# Substitutions in a minibinder against a Streptomycetaceae anti-sigma factor antagonist

The target was an anti-sigma factor antagonist from Streptomycetaceae.

Target sequence: MALRVNEGDQDGWAVIQVSGEMDLVTSPVLRQRVHEAVADGRRRLVVDLSEVLFCDSSGVGVLIATRRLIRSCQGELRLILPAQGAEDGSHVNRVLAALGVRRLFSVYADVDTAVLDSVPPLSA

Starting binder sequence: SLMERIVRDFDRFFEGQLPFLQLYKDAARSPATSDDTLQDMFERIMDAPQGFQEELARKYGPEALTDEVRRFLNRYHDAKLIEFNQAPN

A model of the two together, with the target as the first chain:
């Protein structure tokens, strides 16, 4: 399955929407789009994974690299994960937890809440 | 077959990683481990199999390491890593 990446802007945040499967072959597309956003000066980044159906360790690796890049420029990274309770909506959260890296990310229910400073991230 | 040899080579590689994987497992469970340290360890875990796949490509020829084979090895590694991380200490 192909990976699709759409870019937007909301309330001063760069929003990167991702859908499909994140694996060894497809995840470089996301990596490149994140690098381009940072090269364009964006430092506040939301990565919306709510429509991601599958993610392996290569996909997780791109998220980890994104965290490193954003922190290196004193920016902020926020994630939207698929909703809990739906079979395909919980996969990315399960993989992050199983690999022991969920604690590294600030996760939000949707983009609207993620761009508000008043809403804290969801607990792991 | 060639695939059976590749899998055996990868299994031996994975066994060699087990001491570091145990350090990572302990670190991930400890609140004293900083997030940056945990990320550094995870990145090392993910980088090692990529380097090993390049060794396999040199040993068996680059055409043996198609995207399909690389995807399989990556998913195979994921399964072994998750199983290891979830097992009791």
């Amino acid at each position: 399955m192909a990976l699709r990446v759409n870019e937007g802007d909301q309330d001063g945040w760069a929003v990167i929407q991702v859908s499909g499967e994140m694996d060894l072959v497809t995840s470089p597309v996301l990596r490149q789009r994140v690098h381009e956003a940072v090269a364009d000066g964006r430092r506040r980044l939301v990565v919306d994974l709510s429509e991601v159906l599958f993610c392996d360790s290569s996909g997780v690796g791109v998220l980890i690299a994104t965290r490193r890049l954003i922190r290196s420029c004193q920016g902020e990274l926020r994630l939207i994960l698929p909703a809990q309770g739906a079979e395909d909506g919980s996969h990315v959260n399960r993989v992050l937890a199983a690999l022991g890296v969920r604690r590294l990310f600030s996760v939000y229910a949707d983009v609207d809440t993620a761009v508000l400073d008043s809403v804290p991230p969801l607990s792991a | 077959s060639l695939m059976e040899r590749i899998v055996r080579d990868f299994d031996r590689f994975f066994e060699g990683q087990l001491p570091f994987l145990q350090l990572y497992k302990d670190a991930a469970r400890s609140p004293a481990t900083s997030d940056d340290t945990l990320q550094d360890m995870f990145e090392r875990i993910m980088d090692a199999p990529q380097g090993f796949q390049e060794e396999l490509a040199r040993k068996y020829g680059p055409e043996a390491l198609t995207d399909e084979v690389r995807r399989f090895l990556n998913r195979y590694h994921d399964a072994k890593l998750i199983e290891f991380n979830q097992a009791p200490n």

All structures and changes in binding described here came from computation, not from experiment.

## Trial 1: Asn89Arg

Asn89Arg left predicted affinity about level with that of the starting design, which served as the first reference. Neither side chain made steady contact with the target from the binder's C-terminal loop, so the added charge apparently had no partner.

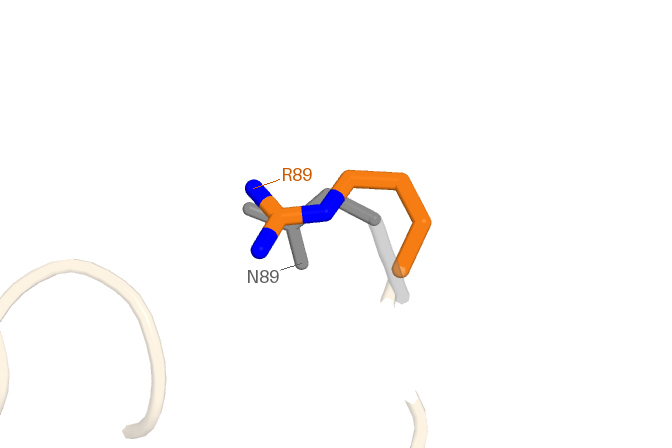
Asn89Arg is shown with the old side chain gray and the new one orange; target residues, blue in close-ups, are too distant to appear. Only one of the repeated predictions is pictured each time, with dashes for its possible hydrogen bonds; some don't hold up in repeat predictions, and the text doesn't count them.

## Trial 2: Asp40Tyr

With Asp40Tyr, in the binder's second helix, the modelled interaction was essentially unchanged. Aspartate had formed a salt bridge with target Arg68, whereas tyrosine made no lasting contact. The bridge seemed dispensable, perhaps because binder Glu43 also paired with that arginine.

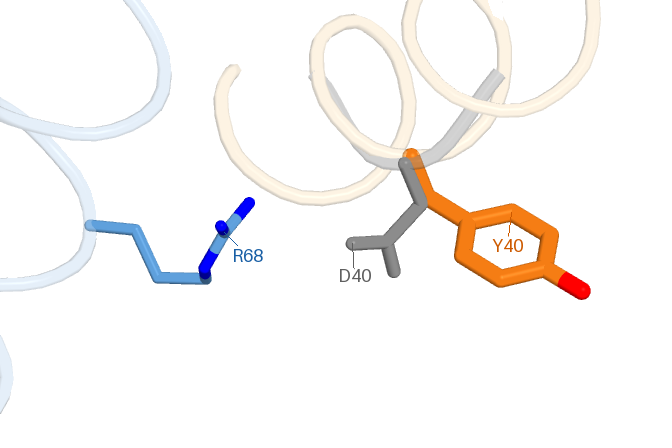
Asp40Tyr is shown beside target Arg68.

## Trial 3: Tyr24Met

Predicted affinity decreased with Tyr24Met, in the first helix. Tyrosine had formed a hydrogen bond to the backbone of target Leu99, while methionine, which has no hydroxyl, only grazed Leu99 and Val101. Losing that bond probably outweighed the contacts gained elsewhere, including those of binder Ala28 with target Gly100 and Arg103.

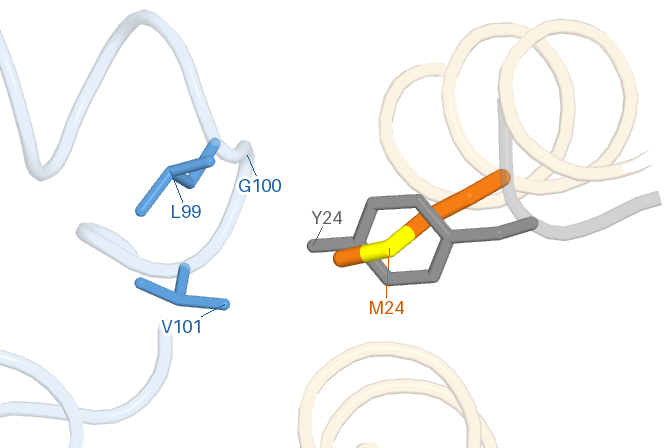
Tyr24Met is shown with target Leu99, Gly100 and Val101.

## Trial 4: Pro49Phe

The Pro49Phe variant was superior by the score and became the reference. Neither residue contacted the target steadily, and a few contacts elsewhere were lost, so the interface did not explain the gain. Proline lacks a backbone amide hydrogen, and replacing it may have favored the second helix, in which it lay.

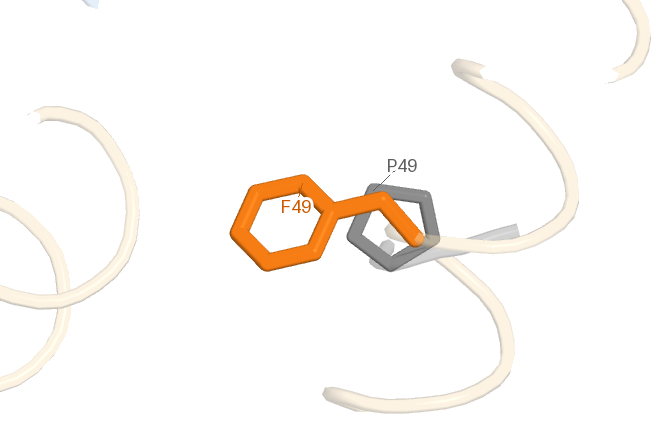
Pro49Phe is shown with no target residue near enough to draw.

## Trial 5: Leu2Val

Leu2Val made no appreciable difference to predicted affinity. At the start of the first helix, neither leucine nor the smaller valine engaged the target consistently.

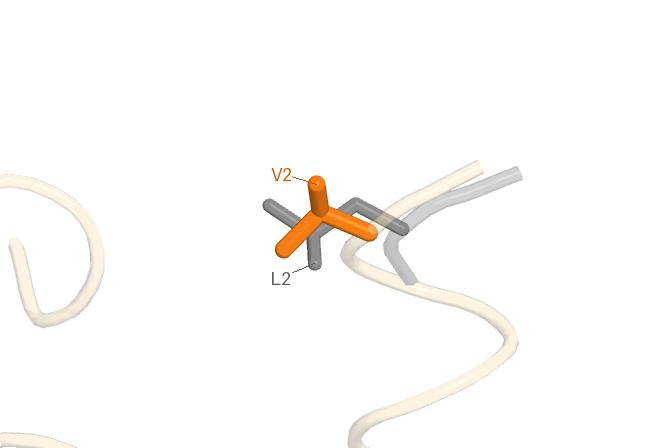
Leu2Val is shown without target residues, none being close.

## Trial 6: Asp35Asn

The modelled interface held steady under Asp35Asn, in the second helix. A salt bridge with target Arg103 gave way to hydrogen bonds with that residue's side chain and backbone, and packing against target Leu104 persisted. The neutral amide appeared to compensate for the lost charge, but the reference kept aspartate.

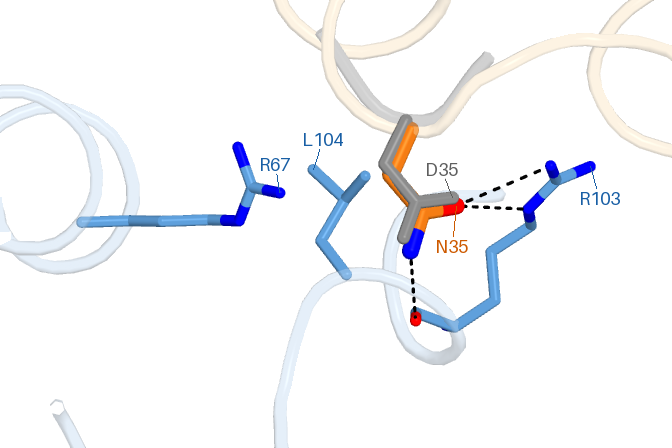
Asp35Asn is shown with target Arg67, Arg103 and Leu104.

## Trial 7: Phe42Tyr

Phe42Tyr was comparable to the reference by the score and was not retained. From the second helix, phenylalanine rested on a hydrophobic patch formed by target Val60, Ile64, Leu99 and Val101. Tyrosine kept all but Leu99, which binder Ile82 now contacted, suggesting that either aromatic ring could cover the patch.

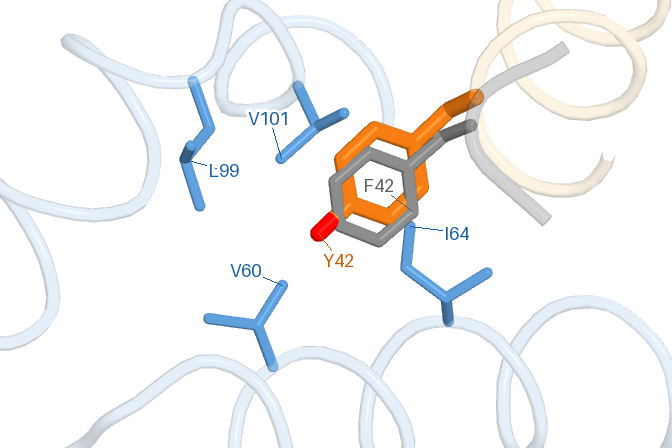
Phe42Tyr is shown against target Val60, Ile64, Leu99 and Val101.

## Trial 8: Asn74Asp

The modelled interaction got stronger with Asn74Asp, in the third helix, and this substitution joined Pro49Phe in the reference. Aspartate preserved asparagine's hydrogen bond to target Ser58, added one to the backbone of target Leu24 and packed against that leucine.

The new charge lay near target Asp23 and Asp56, where repulsion would be expected. A carboxylate is a good acceptor for backbone amides, however, and the added bond may have outweighed that cost. Contacts also shifted elsewhere, with binder Gln39 and Glu43 now lying against target Arg68.

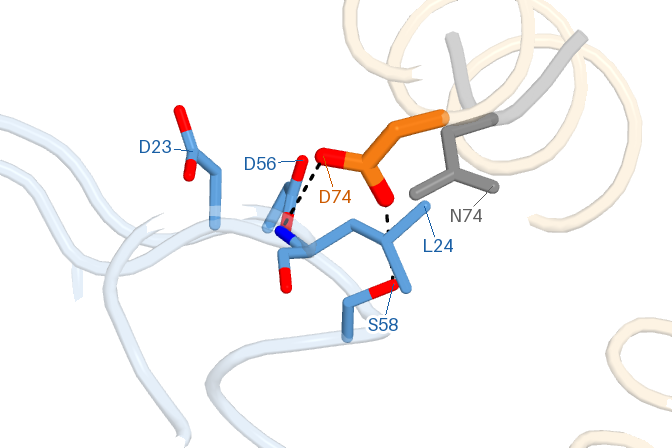
Asn74Asp is shown among target Asp23, Leu24, Asp56 and Ser58.

## Trial 9: Glu43Asp

Predicted affinity stayed much the same with Glu43Asp, in the second helix. The shorter side chain lost its packing against target Ile64 and Arg68 but kept the salt bridge to Arg68, implying that the packing contributed little.

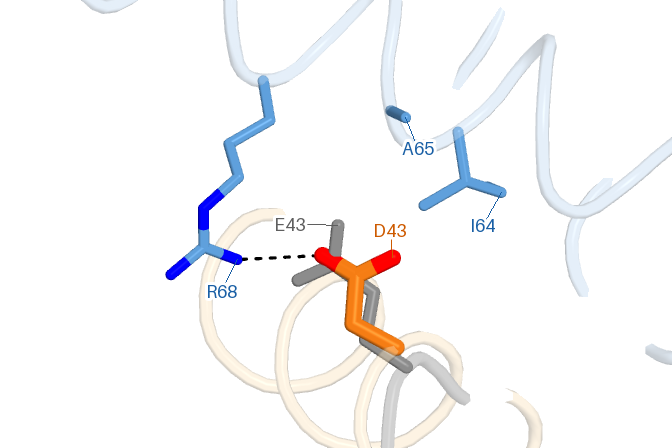
Glu43Asp is shown with target Ile64, Ala65 and Arg68.

## Trial 10: Leu81Asn

Under Leu81Asn, in the third helix, the modelled interface deteriorated sharply. Leucine had only brushed target Ser57 and Leu99, and asparagine brushed Leu99 alone, so direct contacts hardly accounted for so large an effect. A polar residue with lower helix propensity may have unsettled this region. Several binder contacts with target Arg67 and Arg68 also disappeared.

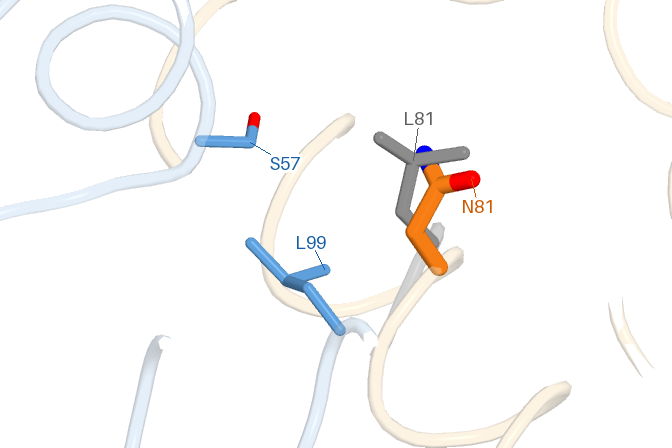
Leu81Asn is shown near target Ser57 and Leu99.

## Trial 11: Gln39Glu

Gln39Glu was expected to leave affinity largely unaltered. In the second helix, glutamate kept the packing against target Ile64 and Arg68 and replaced a hydrogen bond to target Arg67 with salt bridges to both arginines. Binder Asp36 meanwhile lost its bridge to Arg67, so the extra acid may mostly have redistributed existing interactions.

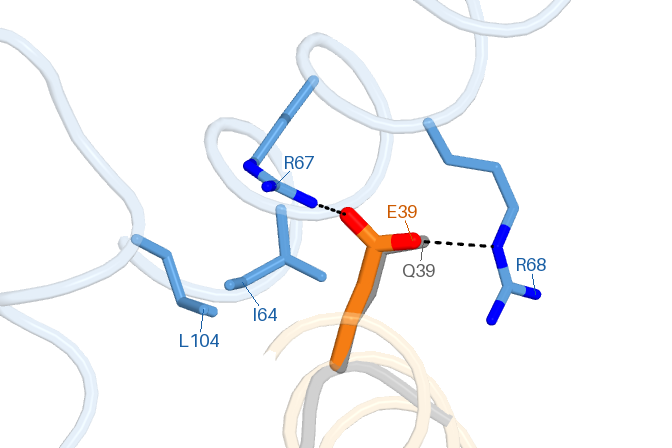
Gln39Glu is shown with target Ile64, Arg67, Arg68 and Leu104.

## Trial 12: Leu38Val

The Leu38Val variant was inferior by the score. Leucine had lain against target Arg103, and valine contacted both Arg103 and Leu104, so the local contacts gave no clear reason. Valine branches at its beta carbon and may have suited the second helix less well.

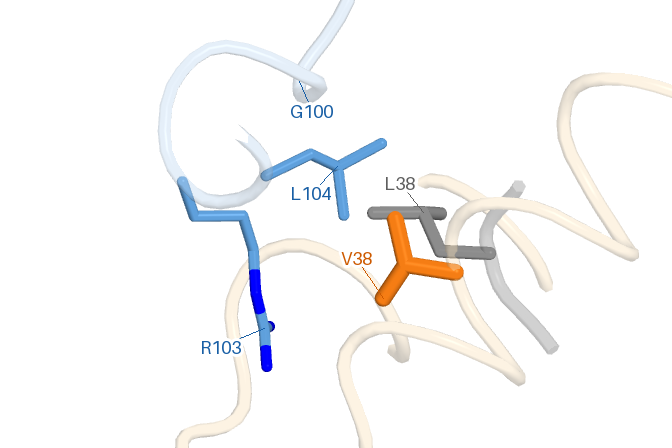
Leu38Val is shown beside target Gly100, Arg103 and Leu104.

## Trial 13: Leu81His

Leu81His was expected to reduce affinity, though less severely than Leu81Asn. Histidine packed against target Leu99, which leucine had only skimmed, yet the closer contact brought no net benefit. Both replacements were more polar and less helix-favoring than leucine, and either property could have been responsible.

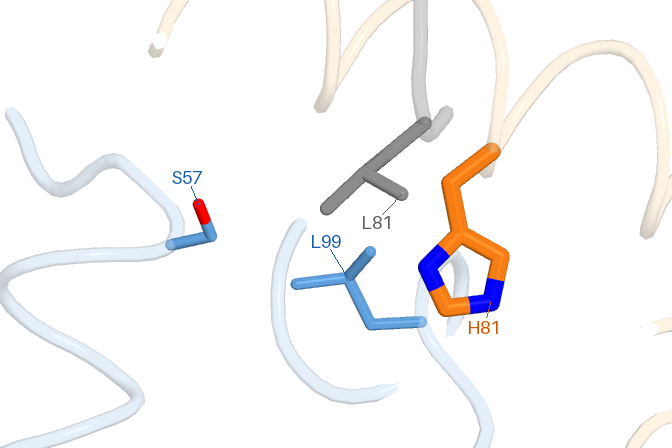
Leu81His is shown with target Ser57 and Leu99.

## Trial 14: Ala28Gln

With Ala28Gln, in the first helix, the modelled interaction got weaker. Alanine lightly touched target Gly100 and Arg103, and glutamine added only a glancing contact with Leu99. The second helix lost packing against target Arg68 and Ser58, so the longer side chain may have shifted how the binder sat.

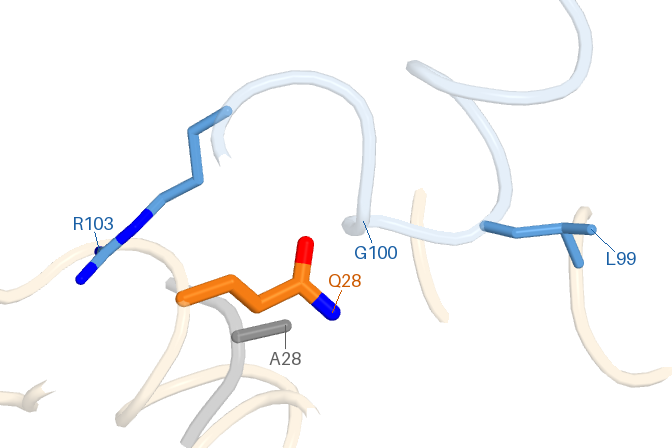
Ala28Gln is shown near target Leu99, Gly100 and Arg103.

## Trial 15: Asp74Ala

Predicted affinity decreased greatly with Asp74Ala. Alanine lost the hydrogen bonds to target Ser58 and the Leu24 backbone, along with the packing on Leu24, and made only faint contact with target Asp56, Ser57 and Ser58. Relief from like charges apparently counted for much less than these losses. The order at this position, aspartate above asparagine and alanine far below aspartate, was consistent with a need for hydrogen bonding.

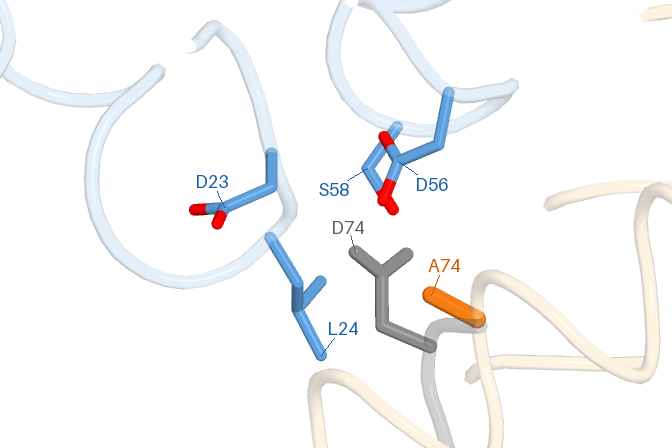
Asp74Ala is shown among target Asp23, Leu24, Asp56 and Ser58.

## Trial 16: Arg71Met

The modelled interface deteriorated with Arg71Met, in the third helix. Arginine had formed a salt bridge with target Asp23 and packed against Val25. Methionine lay against both but could not pair with the acid, which suggested that the positive charge mattered.

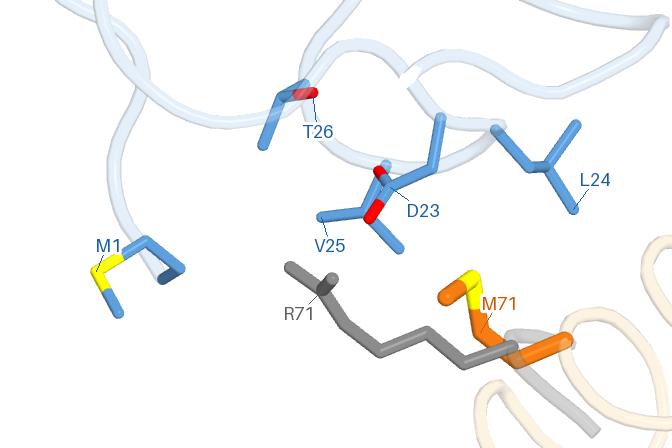
Arg71Met is shown with target Met1, Asp23, Leu24, Val25 and Thr26.

## The design carrying Pro49Phe and Asn74Asp

The best design of the series combined Pro49Phe and Asn74Asp. It was far superior to the starting design by the score, and its interface was predicted with confidence.

Final binder sequence: SLMERIVRDFDRFFEGQLPFLQLYKDAARSPATSDDTLQDMFERIMDAFQGFQEELARKYGPEALTDEVRRFLDRYHDAKLIEFNQAPN

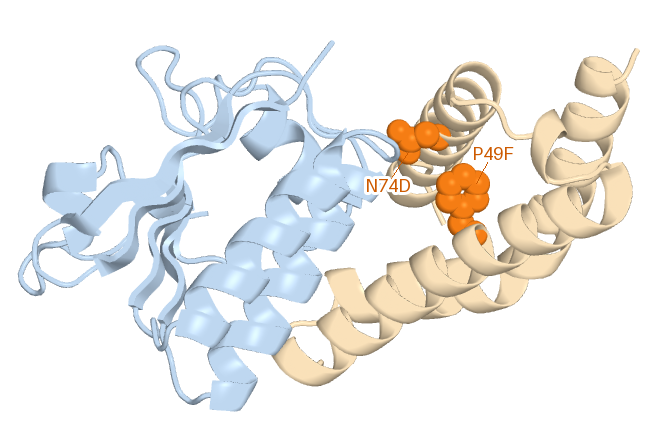
The final complex is shown with the target pale blue, the binder pale orange and the side chains introduced by Pro49Phe and Asn74Asp as orange spheres.

The predictions favored a binder whose third helix met the target's acidic loops with specific polar groups. These were an aspartate at position 74, bonding to target Ser58 and the Leu24 backbone, and an arginine at 71, pairing with target Asp23. Around target Leu99, they favored a tyrosine at binder position 24 to reach the backbone, while either phenylalanine or tyrosine at 42 covered the hydrophobic patch.

Binder positions 35, 39, 40 and 43 faced target Arg67, Arg68 and Arg103 with acidic or amide side chains. Each tolerated the single substitution tried, and extra negative charge at 39 brought no predicted gain.

Other preferences were poorly explained by contacts: phenylalanine over proline at binder position 49, leucine at 38 and 81, and a small alanine at 28. The predictions argued against removing the hydrogen bonds at 24 or 74 or the charge at 71, and against polar residues at 81, valine at 38 and glutamine at 28.